# Shaping an antibody interface on a RelE family toxin

The target is a RelE family toxin from a type II toxin-antitoxin system of Vulcanisaeta, and the sequence shown may be one domain of it.

Target sequence: MSEYSVRFTRKAKKTLDNLPNDVRNRILARINELIINPICEKRLKGRLERLCRMRIGDYRVVYLIDHENQVVVIIDIGKRENIYDRL

The binder is an antibody Fv with a heavy chain (HC) and a light chain (LC), each numbered sequentially.

Starting design: VH: QVQLQQPGAELVKPGASVKLSCKASGYTFTDYSMHWVKQRPGRGLEWIGRIFPGSGDTKYNEKFKSKATLTVDKPSSTAYMQLSSLTSEDSAVYYCARAILVNILGMDYWGQGTTLTVSS VL: QAVVTQESALTTSPGETVTLTCRSSTGDEDFVGIWNWVQEKPDHLFTGLIGGLGIQLPGVPARFSGSLIGDKAALTITGAQTEDEAIYFCALRENNITVFGGGTKLTVL

In silico complex, binder last:
Amino acid sequence: MSEYSVRFTRKAKKTLDNLPNDVRNRILARINELIINPICEKRLKGRLERLCRMRIGDYRVVYLIDHENQVVVIIDIGKRENIYDRL
Amino acid sequence: QVQLQQPGAELVKPGASVKLSCKASGYTFTDYSMHWVKQRPGRGLEWIGRIFPGSGDTKYNEKFKSKATLTVDKPSSTAYMQLSSLTSEDSAVYYCARAILVNILGMDYWGQGTTLTVSS
Amino acid sequence: QAVVTQESALTTSPGETVTLTCRSSTGDEDFVGIWNWVQEKPDHLFTGLIGGLGIQLPGVPARFSGSLIGDKAALTITGAQTEDEAIYFCALRENNITVFGGGTKLTVL
């Protein structure tokens, strides 16, 4: 099992900064699990089919796994009702 | 409470090898990565590498790949760094440091450091 | 590999706000850097202060905060105290490799 590196978009970082601490910590813990075991929990559809998402309560994390470079890219974080509108 | 215990000093001759230890307590040893850092006066800190105690997976700074070997002994919760072919450039203080949440939050608890002196 | 640059020394007074900065030779406008801050006090006493993404580590006084300002990582001490006199290192985490800055000596007079 090899550790992947992680990258955060500026948009994802901005969302994390605005979350309550307990929610932010839960999301970061799940991202940590992802970089240790990089799997696509659920693939998005259509033009976004290269993207994956994972669910943490009311929030969704949209990410890309680049296995060639061993990187997980955190694209966006947001609530269910809002996140897909801005992709 | 988290503690990382290192011997205070080691004196060795040039050309020899040394195995520096870092005994962890107060947390689950296999849940956190262990990092090693070199400090020389006036030269700041250099990251040597890290090991995941659970899997034994390692990552090294390229500068130290031929110098350092990281291992662990899980039963004793002890991390080790072996330094080979010692020269005076290896004289430094060497720290172990635990990292929280792998690569996101970084090193939170540090050992006191081992002062390694390589002298004829 | 990245080169990380810090101020070599700064001076402040008790009660003042001071900001230490770090810059990387490798920047990316699309992605944020993952920066850590550590404090070295006399007798090689190292303590982590700020984790990646500006998150304050447990037990660290509230006056310490981490942020990104433009292309720099920043450590801000709001209301500096005499015990904050120390050397402060930033570290950039990139490709699972950590690169430290040269350290900033903070004097509190």
């Amino acid at each position: 099992m090899s550790e992947y590196s992680v990258r955060f978009t500026r948009k994802a970082k901005k969302t994390l900064d605005n979350l309550p601490n307990d929610v932010r910590n839960r999301i970061l813990a799940r991202i940590n699990e992802l970089i240790i075991n990089p799997i696509c929990e659920k693939r998005l559809k259509g033009r976004l089919e290269r993207l994956c998402r994972m669910r943490i309560g009311d929030y969704r994390v949209v990410y890309l796994i680049d296995h060639e470079n061993q990187v997980v890219v955190i694209i966006d974080i947001g609530k269910r009702e809002n996140i897909y509108d801005r992709l | 409470q988290v503690q990382l215990q290192q011997p205070g000093a080691e004196l060795v001759k040039p050309g020899a090898s040394v195995k520096l230890s870092c005994k962890a307590s107060g947390y689950t040893f296999t849940d956190y990565s262990m990092h090693w850092v070199k400090q020389r006066p006036g030269r700041g800190l250099e990251w040597i590498g890290r090991i995941f105690p659970g899997s034994g997976d390692t990552k090294y700074n390229e500068k130290f790949k031929s110098k350092a070997t990281l291992t662990v002994d899980k039963p004793s919760s002890t991390a080790y760094m072996q330094l080979s072919s010692l020269t005076s450039e290896d004289s430094a203080v060497y720290y172990c440091a635990r990292a929280i949440l792998v690569n996101i939050l970084g090193m939170d608890y540090w050992g006191q450091g081992t002062t390694l002196t390589v002298s004829s | 590999q990245a080169v990380v640059t810090q101020e070599s020394a700064l001076t402040t007074s008790p009660g003042e706000t001071v900001t230490l900065t770090c810059r990387s030779s490798t920047g990316d406008e699309d992605f944020v850097g993952i920066w850590n801050w550590v404090q070295e006090k006399p007798d090689h006493l190292f303590t982590g202060l700020i984790g990646g993404l500006g998150i304050q580590l447990p037990g660290v006084p509230a006056r310490f905060s981490g942020s990104l300002i433009g292309d720099k990582a920043a450590l801000t001490i709001t209301g500096a105290q005499t015990e904050d006199e120390a050397i402060y290192f930033c570290a950039l985490r990139e490709n699972n490799i950590t690169v430290f800055g040269g350290g900033t000596k903070l004097t509190v007079l």

The site includes the target's N-terminal residues, such as Glu3, the strand from Ser5 to Phe8, and helical residues between Arg10 and Ile36. Below, binder residues carry HC or LC, and all others belong to the target. Every structure and outcome here comes from computation, and none from experiment.

## The light chain around Phe8 and the helices

What does LC Phe31→Ile do in CDR-L1? Compared with the starting design, this mutation is predicted to destabilize the complex severely. The phenylalanine lies against Arg7, Phe8, Thr9 and Val73, whereas the variant cannot be placed reliably on the target. A smaller, branched side chain probably cannot cover the surface that a flat ring spans.

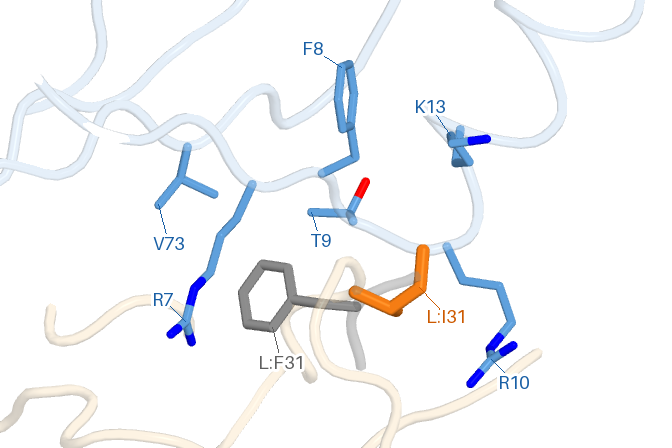
LC Phe31→Ile near target Arg7, Phe8, Thr9 and Val73, with the old side chain gray, the new one orange and target residues blue. Each close-up shows one of several predicted models, with close polar atoms joined by dashes; some don't hold up in repeat predictions, and the text doesn't count them.

How does LC Ile34→Leu fare in the same loop? It is predicted to stabilize the complex and is carried forward. Both isomers rest against Phe8, but HC Ile104 now also reaches Ile31 and Asn32. Moving the side chain's branch point may let the neighbouring loops settle more closely on the target.

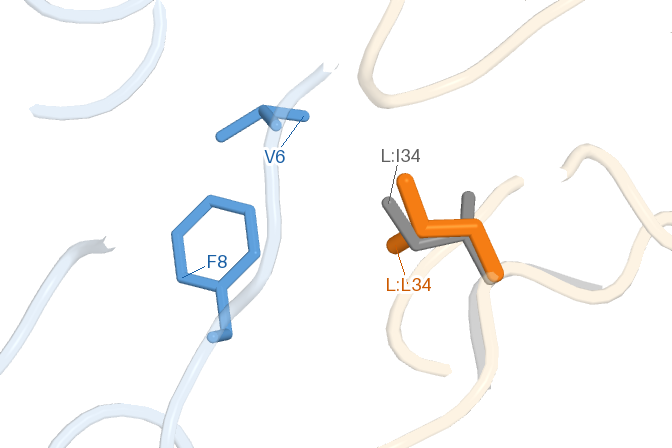
LC Ile34→Leu beside target Val6 and Phe8.

What happens with LC Leu53→Tyr in CDR-L2? The model predicts strong destabilization relative to the best design so far. The leucine nestles against Phe8 and Lys13, and with tyrosine no dependable binding arrangement emerges. A bulky ring with a polar tip may fit poorly in this spot.

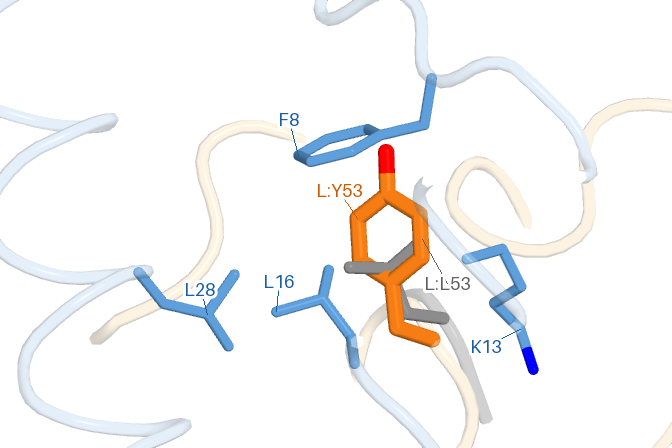
LC Leu53→Tyr laid onto the earlier design's pose, with target Phe8, Lys13, Leu16 and Leu28.

And LC Ile55→Tyr, two positions along? This step is predicted to stabilize the complex, and it joins LC Leu34 in the best design so far. Just before the change, the isoleucine leans only on Arg24. The tyrosine spreads over Leu16, Asp17, Arg24 and Leu28 and hydrogen-bonds to both the side chain and backbone of Asp17. LC Leu53 also gains contact with Leu28 and a backbone hydrogen bond to Lys13. The ring seems to bridge this helical surface while its hydroxyl finds a polar partner.

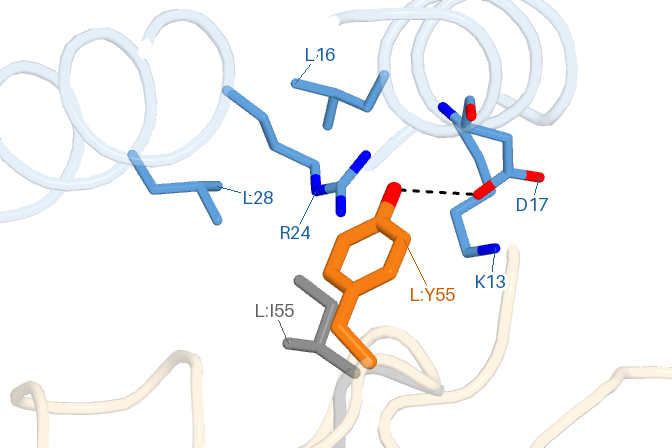
LC Ile55→Tyr among target Lys13, Leu16, Asp17, Arg24 and Leu28.

## CDR-H2, CDR-L2 and CDR-H3

What comes of HC Phe52→Tyr in CDR-H2? Predicted stability is essentially unchanged, so the phenylalanine stays. It only grazes Ile36, while the tyrosine lies against Glu3 and hydrogen-bonds to it. The new bond may merely replace one that the glutamate would otherwise make with water.

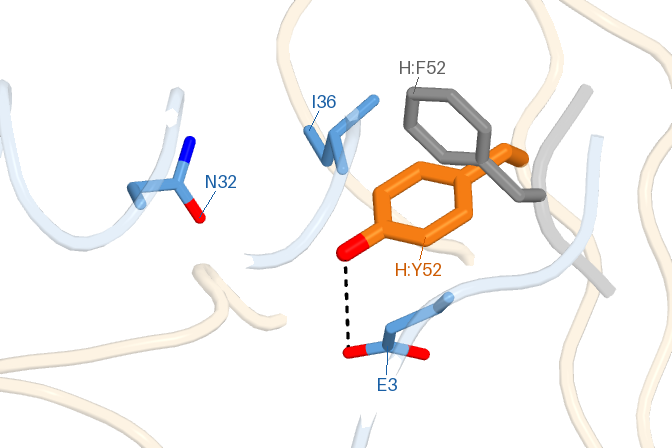
HC Phe52→Tyr with target Glu3, Asn32 and Ile36.

What is the effect of LC Leu57→Ile in CDR-L2? It is predicted to destabilize the complex greatly and is dropped. Neither side chain touches the target consistently, yet CDR-H3 rearranges its contacts. HC Asn103 loses its hydrogen bonds to Glu3 and the Tyr4 backbone, and HC Leu101 trades Asn32 for Ile36. HC Val102 picks up Ile35, and HC Leu105 picks up Leu28. The effect appears indirect, and the contacts do not reveal how it travels.

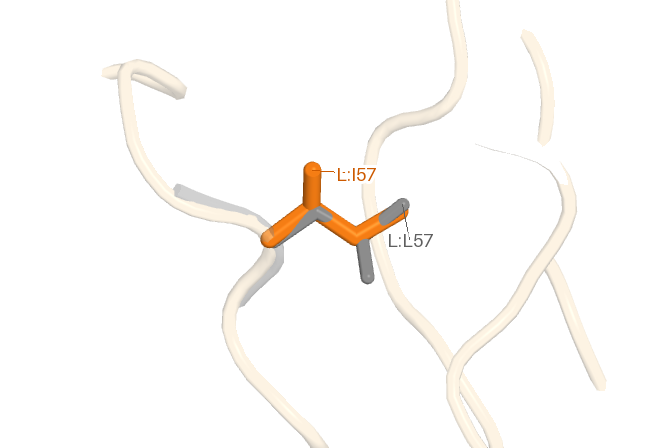
LC Leu57→Ile, with the old binder laid onto the new pose and no target residue close enough to draw.

How does the complex respond to LC Tyr55→Arg? A large destabilization is predicted, and the tyrosine is retained. Arginine gives up Leu16, Leu28 and the bonds to Asp17, touching only Arg24, whose positive charge probably repels it. Farther away, HC Asn103 loses its bonds to Glu3 and Tyr4, and HC Ile104 loses Ile31.

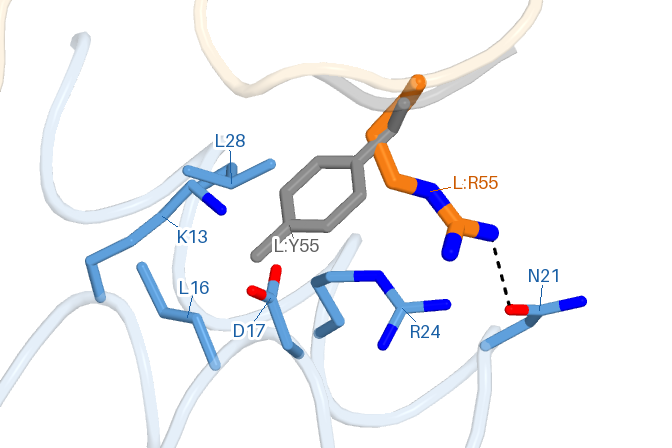
LC Tyr55→Arg with target Leu16, Asp17, Asn21, Arg24 and Leu28.

What about HC Leu101→Gly in CDR-H3? The complex is predicted to be about as stable as before, and the mutation is not adopted. The leucine covers Leu28 and Asn32, while glycine just brushes Asn32. Meanwhile, LC Arg93 forms a salt bridge with Glu3. Either the leucine contributes little or that bridge offsets its loss.

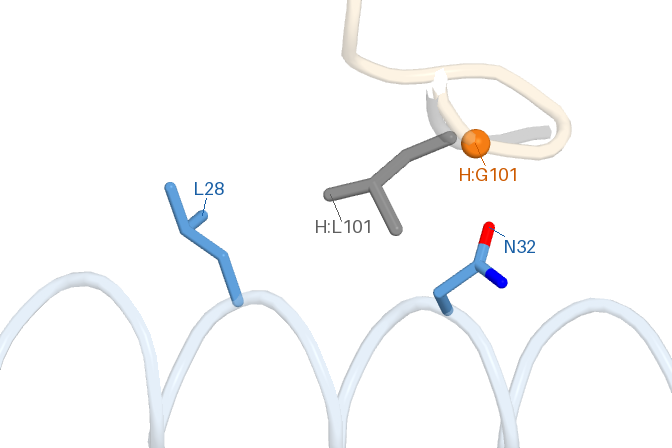
HC Leu101→Gly beside target Leu28 and Asn32.

## Side chains of CDR-L1 and CDR-L2

What follows from LC Tyr55→Phe? This mutation is predicted to destabilize the complex, though less than arginine does, and is set aside. The ring still meets Leu16, Asp17 and Arg24, but the hydrogen bonds to Asp17 and the contact with Leu28 disappear. Since only the hydroxyl is removed, that group likely anchors the ring, which supplies part of the benefit by itself.

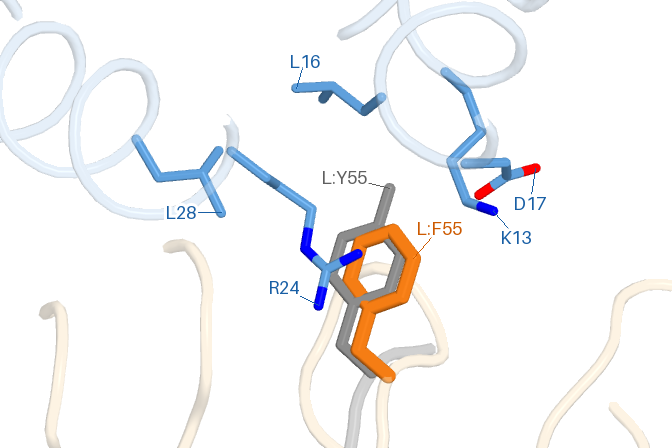
LC Tyr55→Phe with target Leu16, Asp17, Arg24 and Leu28.

Where does LC Phe31→Tyr lead? It leaves predicted stability about level, so the phenylalanine remains. Both rings cover Arg7, Phe8, Thr9 and Val73, and a hydrogen bond to the Tyr4 backbone passes from HC Asn103 to LC Asn96. Together with the isoleucine result, this suggests that the aromatic ring is what matters here.

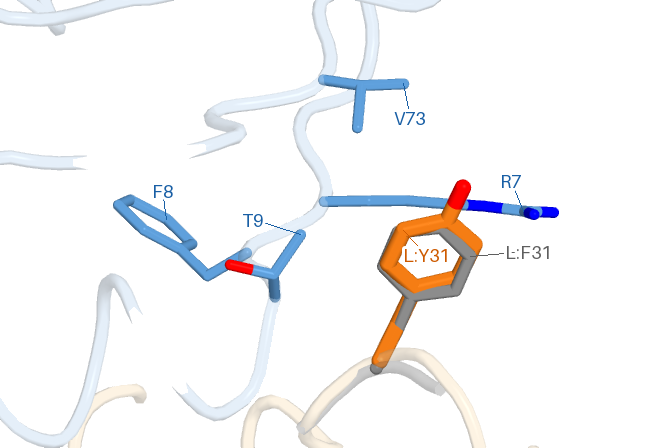
LC Phe31→Tyr against target Arg7, Phe8, Thr9 and Val73.

How does LC Leu53→Gln turn out? It is predicted to destabilize the complex sharply and is discarded. Glutamine keeps touching Lys13 and Leu28 and adds Leu16, but it leaves Phe8, and its backbone hydrogen bond moves from Lys13 to Arg24. LC Tyr55 swaps Leu16 for Asn25. In CDR-H3, HC Val102 settles against Asn32 and Ile36, while HC Leu101 loses Asn32 and HC Asn103 loses its bond to Tyr4. As tyrosine also fares poorly, this position seems to need a compact, wholly nonpolar side chain.

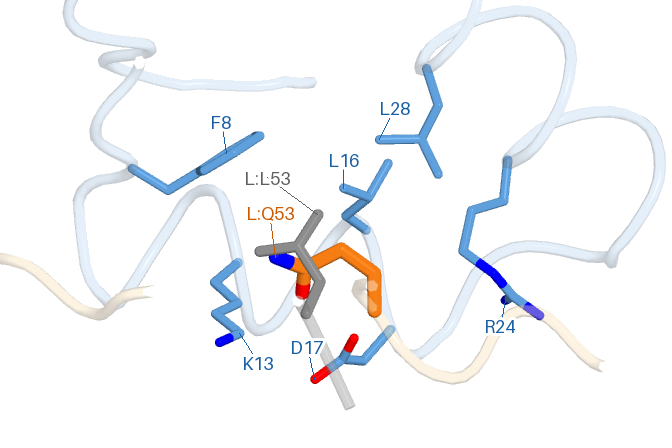
LC Leu53→Gln among target Phe8, Lys13, Leu16, Arg24 and Leu28.

## CDR-H3 along the Asn32 helix

What does HC Val102→Ser change? The prediction is neutral for stability, and the valine is kept. Its backbone hydrogen-bonds to Asn32, whereas the serine only skims Glu3 and Asn32. Neither that bond nor the valine side chain appears essential.

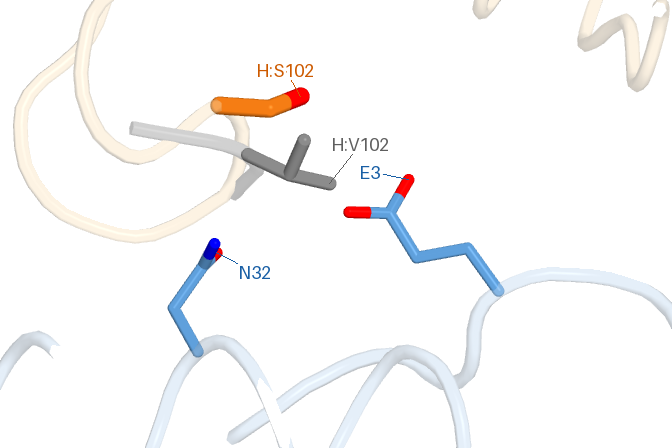
HC Val102→Ser near target Glu3 and Asn32.

And HC Ile104→Met? This step is predicted neither to stabilize nor to destabilize the complex appreciably, so the isoleucine stays. Methionine keeps the contacts with Leu28, Ile31 and Asn32 and extends to Phe8. LC Asn96 gains a bond to the Tyr4 backbone, while LC Tyr55 loses Leu16. This largely nonpolar patch seems to accept either hydrophobic side chain.

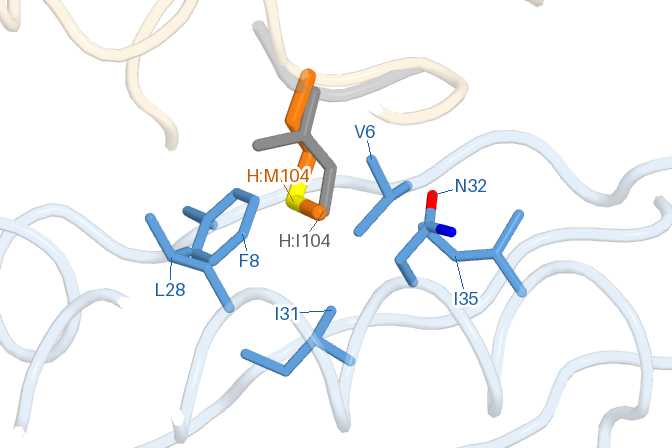
HC Ile104→Met with target Phe8, Leu28, Ile31, Asn32 and Ile35.

## The light chain near Arg24 and Arg10

What results from LC Tyr55→Glu? The complex is predicted to be far less stable, and the mutation is rejected. Glutamate makes only glancing contact with Arg24, the tyrosine's packing and its bonds to Asp17 vanish, and LC Leu53 loses its bond to Lys13. Asp17 may repel the new charge. With both arginine and glutamate faring badly, the likely common cause is replacing the ring with a flexible, charged chain.

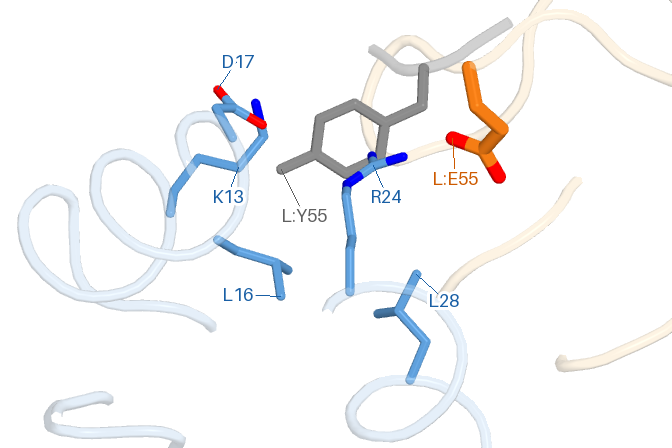
LC Tyr55→Glu with target Leu16, Asp17, Arg24 and Leu28.

How does LC Glu29→Asp play out in CDR-L1? No appreciable change in stability is predicted, and the glutamate remains. Both residues hydrogen-bond to Arg10 through their backbone, which probably explains why shortening the side chain matters little.

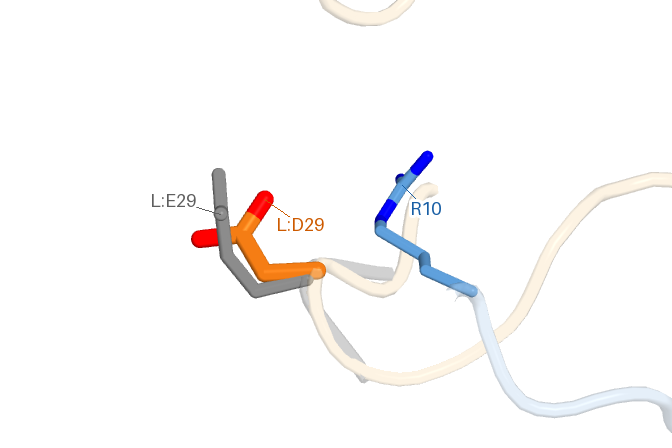
LC Glu29→Asp beside target Arg10.

## What this target wants from a binder

The best design overall carries two mutations, LC Ile34→Leu and LC Ile55→Tyr. It is predicted to form a much more stable complex than the starting design, with moderate confidence in the modelled interface.

Final design: VH: QVQLQQPGAELVKPGASVKLSCKASGYTFTDYSMHWVKQRPGRGLEWIGRIFPGSGDTKYNEKFKSKATLTVDKPSSTAYMQLSSLTSEDSAVYYCARAILVNILGMDYWGQGTTLTVSS VL: QAVVTQESALTTSPGETVTLTCRSSTGDEDFVGLWNWVQEKPDHLFTGLIGGLGYQLPGVPARFSGSLIGDKAALTITGAQTEDEAIYFCALRENNITVFGGGTKLTVL

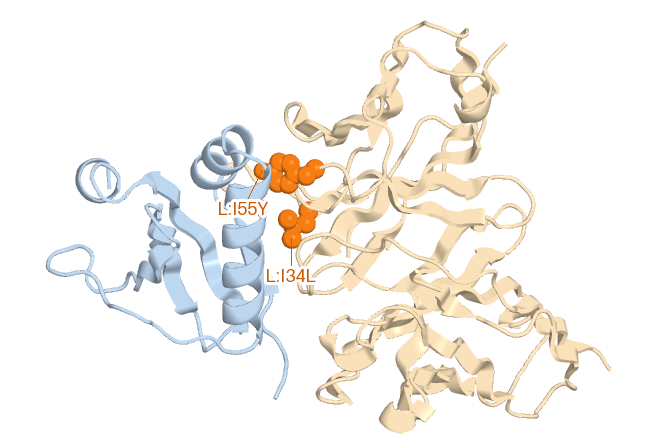
The whole final complex, with the target pale blue, the binder pale orange and the side chains that differ from the start as orange spheres.

The predictions favor an interface carried by the light chain around Phe8 and the adjoining helices. LC position 31 needs an aromatic ring, phenylalanine or tyrosine, over Arg7 to Thr9 and Val73. Leucine is preferred at LC positions 34 and 53, both against Phe8. LC position 55 does best with tyrosine, which covers Leu16, Arg24 and Leu28 while hydrogen-bonding to Asp17.

The heavy chain positions tested are more tolerant. HC position 104 takes isoleucine or methionine, and the changes at HC positions 52, 101 and 102 are neutral. HC Arg50 and HC Asn103 engage Glu3, and LC Val32 pairs backbones with Phe8, but none of these is tested directly.

The predictions argue against losing the ring at LC position 31, placing a bulky or polar side chain at LC position 53, and putting either charge at LC position 55. They also favor keeping LC Leu57, where even an isomer is costly despite making no steady contact with the target.